The target is a putative toxin-antitoxin system toxin component of the PIN family, from Cytophagales, or possibly one domain of it.

Target sequence: MSKKPRIVIDPNLLASVLIGGRTRTHFYELLEVADQIDICYADELVAEVEALPRHSYFQQKGIDEAITHQFLTLFTSLSLKVFVTSKVKVGRDENDFYLLSLCRDARADYLLTGDPDLLILGGYGQTKILRFPEILELLPDILKTE

Starting minibinder, the first template: QKRSRRYLKLLLKIEVRDEDGEIRVFNLELYVDVDNPDVVYETFRFLKEFLGFEIVSATIKEEEVVLQ

This is the structural model for those sequences.
């Protein structure tokens, strides 16, 4: 029953990777073991990240369409695409809905997010909802469980 | 059944020197559409030009994977 853990990453955390800081460092740590996990994404997530350069905040940080495209090329190439068909209506808004739908359809073991409204759920079905540093603390044990 | 493209699975082990001079080793599994631009080149550009890493070495192993 040795299966890679399936992880969904909130696009707001991906935006933080592009901005920099601690989340970018956490992403490096994930890349160190990227061959041992399955990151799952959907078209809705790609669309959110593709839209970032349209906002003045990201433009001011030097995040343009070319950098975003480079990031998405890497991210999608190392990830599994999932088509979202579930109709989950839990949380405060449509972004919460599609993330939980994605988790269900991907059979995700973990959802990484900083959203307090998602974190307070603790989980959804089989999916555990964690902050990025929390999964990094757990990964050594998770990857040794077989 | 969904129509799918042929993908090449690349196993990349990339040794970089980070901003502090420390070595990090990234272990990536990339799925490359045979009709798309060179994703390895795009990965190295992102690491070097956006993240500012020095690429110390890279090992690339190709495995052909047909995805449905």
């Amino acid at each position: 029953m040795s299966k890679k853990p399936r992880i969904v990453i909130d696009p707001n955390l991906l935006a933080s990777v592009l901005i920099g800081g601690r989340t970018r460092t956490h992403f490096y740590e994930l890349l160190e073991v990227a061959d041992q996990i399955d990151i799952c994404y959907a078209d809705e997530l790609v669309a959110e990240v593709e839209a970032l350069p349209r906002h003045s905040y990201f433009q001011q940080k030097g995040i343009d369409e070319a950098i975003t495209h480079q990031f998405l090329t890497l991210f999608t190439s190392l990830s599994l695409k999932v088509f979202v068909t579930s109709k989950v209506k839990v949380g405060r808004d449509e972004n919460d809905f599609y993330l939980l739908s994605l988790c269900r359809d991907a059979r995700a073991d973990y959802l990484l997010t900083g959203d307090p409204d998602l974190l307070i759920l603790g989980g959804y079905g089989q999916t555990k909802i964690l902050r990025f540093p929390e999964i990094l603390e757990l990964l050594p044990d998770i990857l040794k469980t077989e | 059944q969904k129509r799918s493209r042929r993908y090449l699975k690349l196993l990349l082990k990339i040794e970089v020197r980070d901003e502090d001079g420390e070595i990090r080793v990234f272990n990536l599994e990339l799925y490359v559409d045979v009709d798309n631009p060179d994703v390895v080149y795009e990965t190295f550009r992102f690491l070097k030009e956006f993240l500012g890493f020095e690429i110390v070495s890279a090992t690339i192993k190709e495995e052909e994977v047909v995805l449905q």

Nothing here is measured: all structures and binding outcomes are computed predictions.

## Mutant 1

Q: Binder K2 rests on target F83, and binder R45 grazes target Q70. Does predicted binding rise after K2R and R45W?

A: No, it stays about flat, so the template stands. W45 lies against target I67 and Q70, but R2 finds no steady partner, and binder N27 loses hydrogen bonds to the target backbone. Gains and losses may cancel.

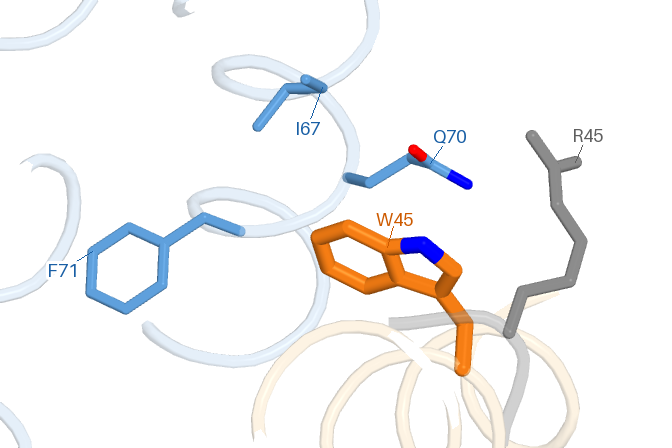
R45W beside target I67, Q70 and F71, with the old side chain gray, the new one orange and target residues blue. Each close-up shows one of several predicted models, with close polar atoms joined by dashes; the text goes by what most predictions agree on, which may be fewer bonds.

## Mutant 2

Q: Binder L47, in the first helix, has no steady target contact. Should I prioritize L47M?

A: No particular reason; predicted binding hardly changes, and the edit is dropped. M47 also stays off the target, probably why the swap matters little. Binder N27 loses the same hydrogen bonds here.

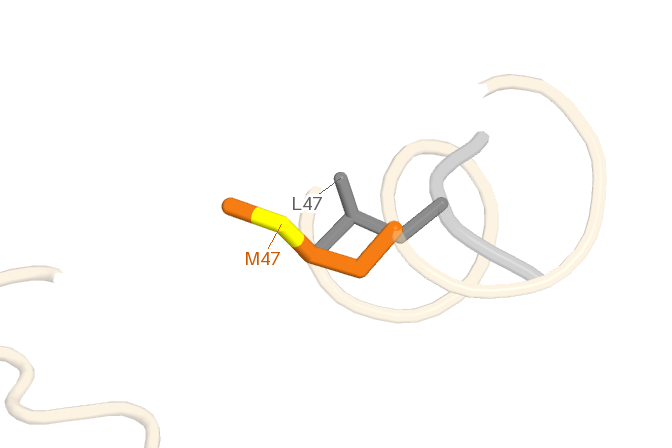
L47M, with no target residue near enough to draw.

## Mutant 3

Q: Binder K2 touches target F83, binder E29 forms a salt bridge with target K4, and binder V39 meets target T73. Do K2H, E29V and V39A cost us any binding?

A: No cost; predicted binding roughly holds, and the template stays. H2 keeps target F83, V29 gives up the bridge, and A39 only brushes target T73 and S77. The bridge seems dispensable in this combination.

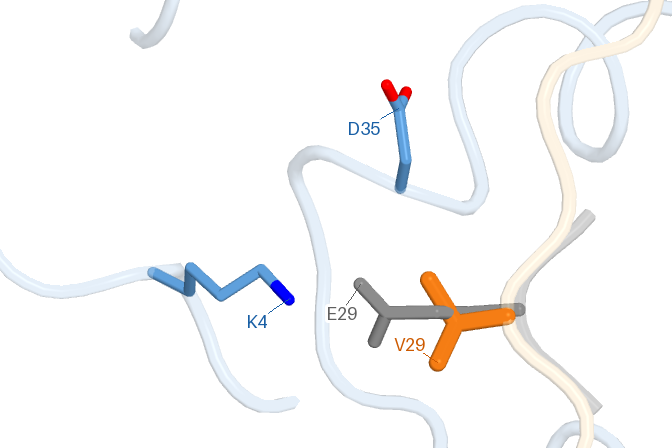
E29V near target K4 and D35.

## Mutant 4

Q: Binder R45 only skims target Q70. Would R45Y make a stronger or a weaker candidate?

A: Weaker, by prediction, so it is set aside. Y45 settles against target Q70, and binder N27 loses backbone bonds, as it does in the neutral mutants. These contacts do not explain the drop.

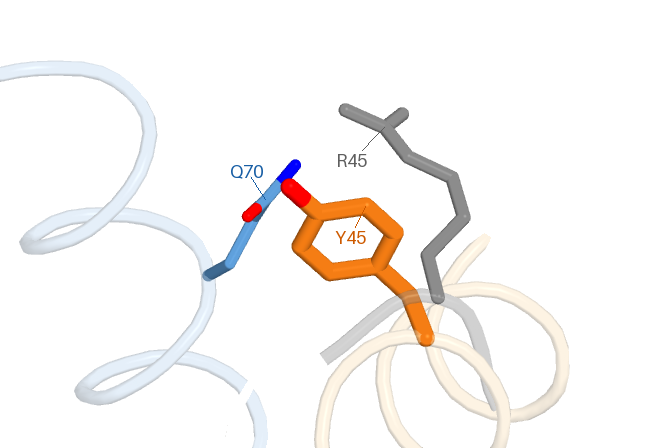
R45Y beside target Q70.

## Mutant 5

Q: Binder E29 pairs with target K4, binder Y31 bonds backbone to backbone with target S77, and binder F53 leans on target Y28. Does predicted binding rise after E29Q, Y31W and F53W?

A: No, it falls sharply, and the template stands. Q29 trades the salt bridge for a hydrogen bond to target D35's backbone, while both tryptophans keep the old contacts. Their bulk may fit poorly, but no edit is isolated.

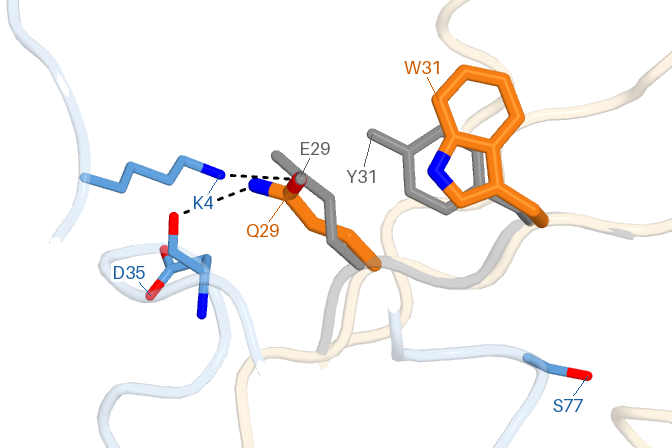
E29Q and Y31W with target K4, D35 and S77.

## Mutant 6

Q: Binder E42, in the first helix, sits against target T73. Should I prioritize E42D?

A: Yes; predicted binding rises, and this becomes the template. D42 keeps the negative charge but has no steady target contact. The shorter side chain might let the helix sit more comfortably, though the contacts alone offer no explanation.

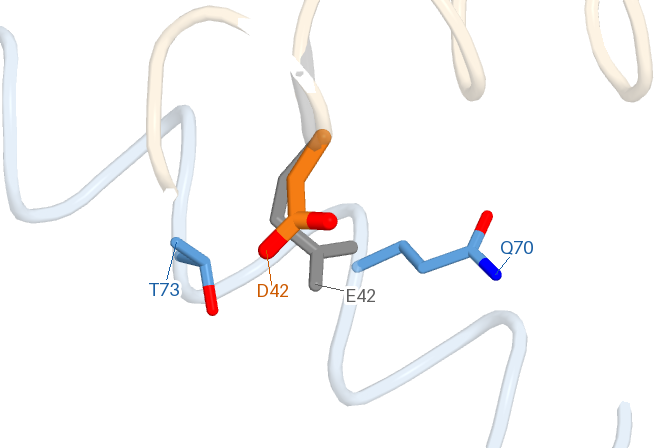
E42D near target Q70 and T73.

## Mutant 7

Q: Binder F26 covers target Y28, L31 and E32, and binder L51 touches target R24 and Y28. Do F26W and L51I cost us any binding?

A: Yes, a large predicted loss, so neither is kept. Both retain their partners, and W26 adds a hydrogen bond to target Y28's backbone. However, binder R24 leaves that tyrosine and binder N27 loses backbone bonds. The larger ring or isoleucine's branching may disturb the fit.

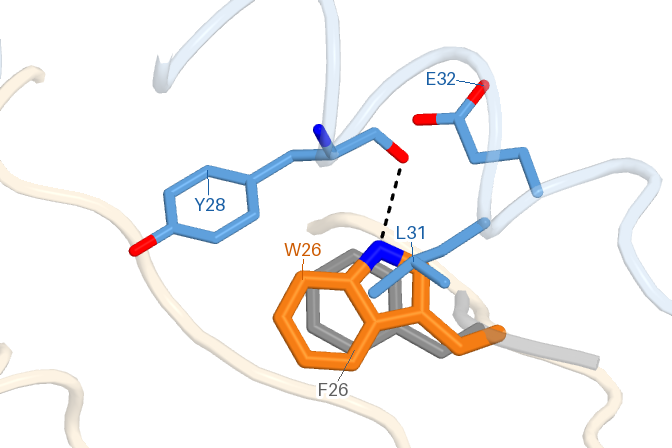
F26W against target Y28, L31 and E32.

## Mutant 8

Q: Binder E29 bridges to target K4, and binder V39 rests on target T73. Would E29Q with V39I make a stronger or a weaker candidate?

A: Much weaker, by prediction, and the template stays. Q29 hydrogen-bonds to target K4 and D38 and the backbone of A34 and I37, while I39 also reaches target S77. Binder K9 now lies near target K4, so repulsion between lysines may contribute, as might crowding by I39.

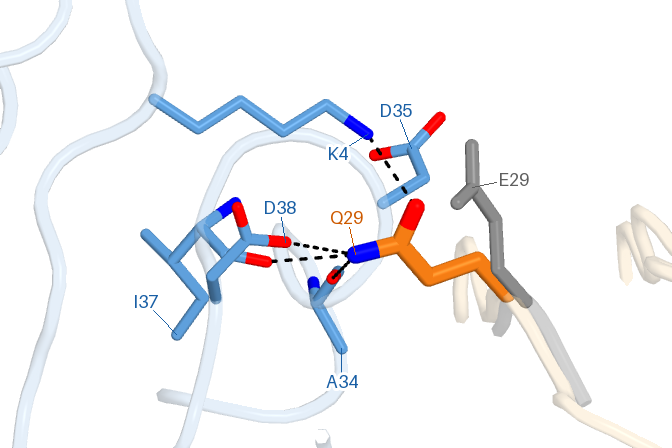
E29Q among target K4, A34, D35, I37 and D38.

## Mutant 9

Q: Binder V39 meets target T73, and binder R45 grazes target Q70. Does predicted binding rise after V39I and R45Y?

A: No, it falls steeply, and both are dropped. I39 touches target T73 and S77, and Y45 touches target Q70. R45Y alone did less harm on the earlier template, hinting that position 39 has little room for a larger side chain.

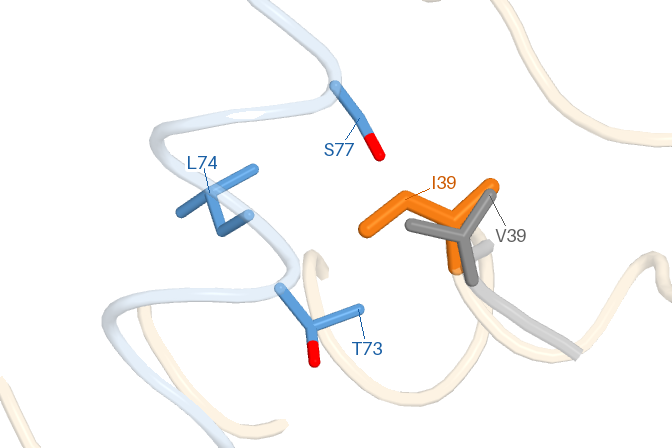
V39I beside target T73, L74 and S77.

## Mutant 10

Q: Binder R45 skims target Q70, binder F50 contacts target L18, R24 and I67, and binder L51 contacts target R24 and Y28. Should I prioritize R45K, F50E and L51D?

A: No; predicted binding falls heavily, and the template stands. The binder can no longer be placed reliably. Burying carboxylates against a largely nonpolar patch probably costs more than target R24's positive charge could repay.

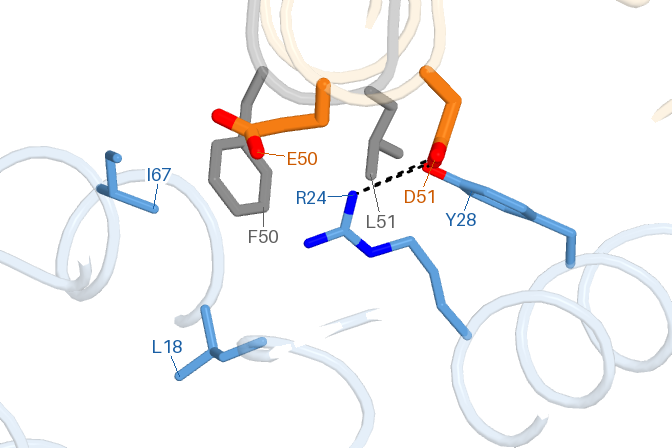
F50E and L51D with target L18, R24, Y28 and I67.

## Mutant 11

Q: Binder R24 lies on target Y28 and forms a salt bridge with target E32, while binder V39 touches target T73. Do R24D and V39G cost us any binding?

A: Yes, a great deal by prediction, so both are discarded. No dependable bound arrangement emerges. Aspartate could repel target E32, and glycine could loosen the helix; either or both may be responsible.

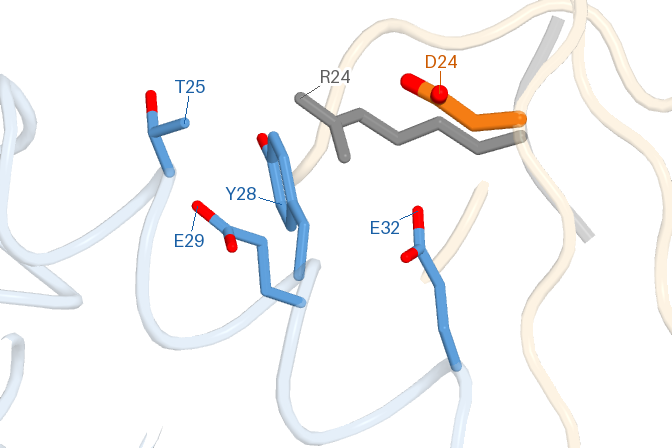
R24D laid onto the earlier design's pose, near target T25, Y28, E29 and E32.

## Mutant 12

Q: Binder K2 has no steady target contact in the current template. Would K2H make a stronger or a weaker candidate?

A: Neither; it is predicted to be about equivalent, and the template stays. H2 is also free of the target, suggesting this loop position contributes little.

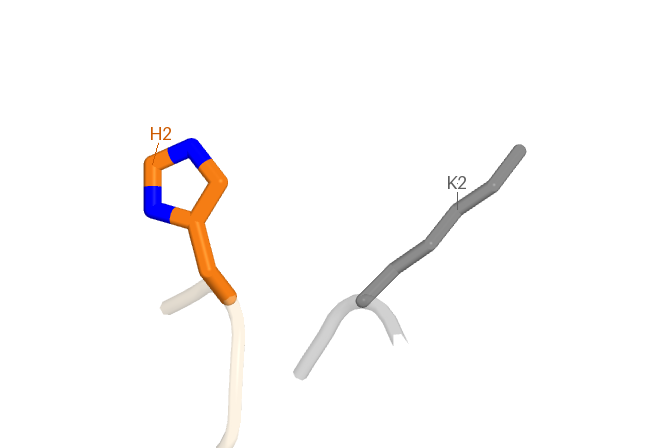
K2H, with the old binder laid onto the new pose and no target residue close enough to draw.

## Mutant 13

Q: Binder T43 touches target L74, and binder L51 touches target R24 and Y28. Does predicted binding rise after T43I and L51F?

A: Yes, it rises, and both edits enter the template. I43 offers target L74 a wholly nonpolar side chain, and binder F46 now reaches that leucine too. F51 keeps its partners and adds target V17 and F27. Better hydrophobic filling is the likely reason, though the credit cannot be divided.

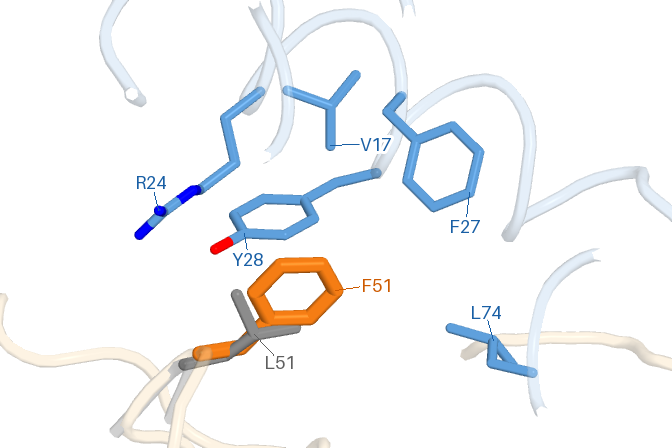
L51F among target V17, R24, F27, Y28 and L74.

## Mutant 14

Q: Binder N27, in the second strand, bonds backbone to backbone with target L31, A34 and D35, and hydrogen-bonds to target E32's backbone. Should I prioritize N27R?

A: No particular reason; predicted binding is about unchanged, and the template stands. R27 loses the bond to target E32 but keeps the others. Those use the main chain, which probably explains the tolerance.

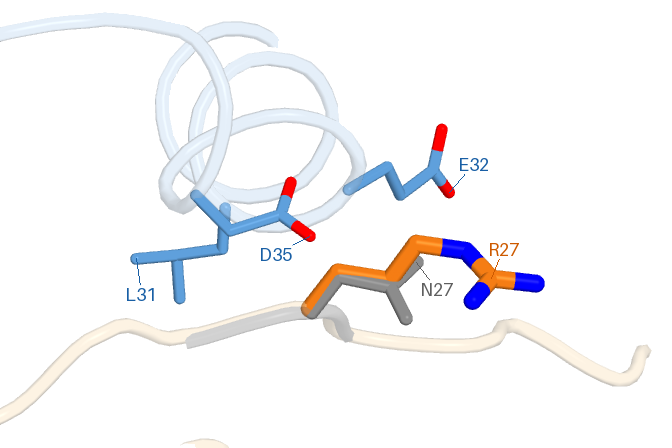
N27R near target L31, E32 and D35.

## Mutant 15

Q: Binder F26 covers target Y28, L31 and E32, binder N27 bonds to the target backbone, and binder Y41 has no steady target contact. Do F26L, N27R and Y41D cost us any binding?

A: No, they gain predicted binding, and all join the template. L26 touches only target L31, R27 keeps the main-chain bonds, and D41 stays off the target. Since N27R alone is neutral, the gain probably involves F26L or Y41D, but the contacts do not show how.

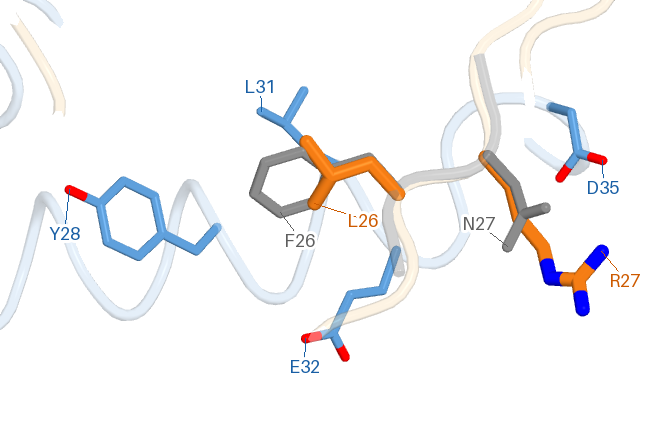
N27R and F26L with target Y28, L31, E32 and D35.

## Mutant 16

Q: Binder F51 nestles among target V17, R24, F27 and Y28. Would F51Y make a stronger or a weaker candidate?

A: Far weaker, by prediction, so F51 stays. Y51 hydrogen-bonds to target R24's backbone but loses target V17 and F27. The added hydroxyl probably keeps the ring out of this nonpolar recess.

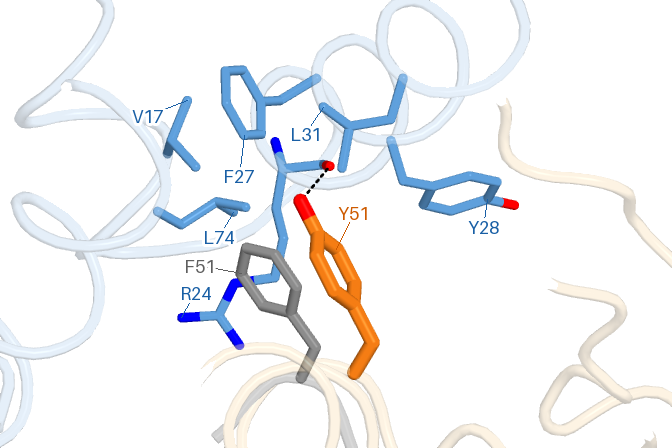
F51Y among target V17, R24, F27, Y28, L31 and L74.

## Mutant 17

Q: Binder L28 touches target L31, binder L30 touches target S77 and L78, and binder F53 leans on target Y28. Does predicted binding rise after L28I, L30A and F53Y?

A: No, it drops sharply, and none is kept. I28 shifts to target L78, A30 retains only target S77, and Y53 stays on target Y28. Binder F51 also loses target V17. Thinner hydrophobic packing is a plausible cause, though no edit is tested alone.

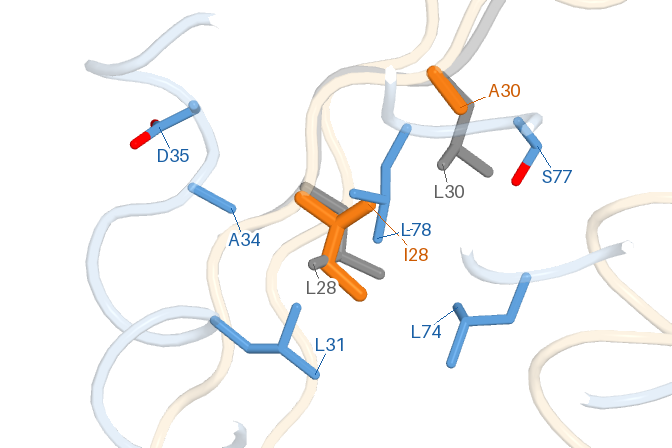
L28I and L30A near target L31, A34, D35, L74, S77 and L78.

## What the predictions favor

The best design is mutant 15, carrying F26L, N27R, Y41D, E42D, T43I and L51F. It is predicted to bind far better than the start, with a confidently modelled interface.

Final sequence: QKRSRRYLKLLLKIEVRDEDGEIRVLRLELYVDVDNPDVVDDIFRFLKEFFGFEIVSATIKEEEVVLQ

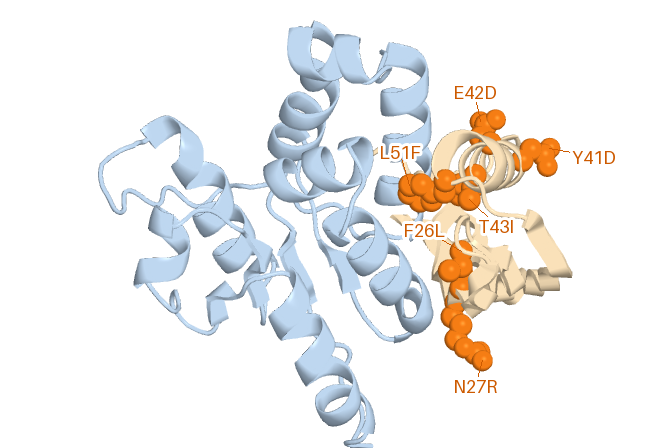
The final complex, with the target pale blue, the binder pale orange and side chains that differ from the start as orange spheres.

The predictions favor a nonpolar helix face: binder I43 on target L74, F46 on target Q70, F71 and L74, F50 on target L18, R24 and I67, and F51 among target V17, R24, F27 and Y28. Just beyond it, binder F53 rests on target Y28. The short D42 is preferred to glutamate.

Along the binder's second strand, they favor leucines at 26 and 28 against target L31, and at 30 against target S77 and L78. Positions 27 and 31 supply backbone hydrogen bonds, with asparagine or arginine acceptable at 27. Binder R24 and E29 complement target E32 and K4, although the latter bridge is lost without harm in one combination.

The clearest edits to avoid are tyrosine at binder 51 or 45, each unfavorable alone. Acids at 24, 50 or 51, isoleucine or glycine at 39, glutamine at 29, tryptophan at 26, 31 or 53, and alanine at 30 are suspect, but appear only alongside other edits. Extra hydrogen bonds or contacts do not by themselves improve predicted binding.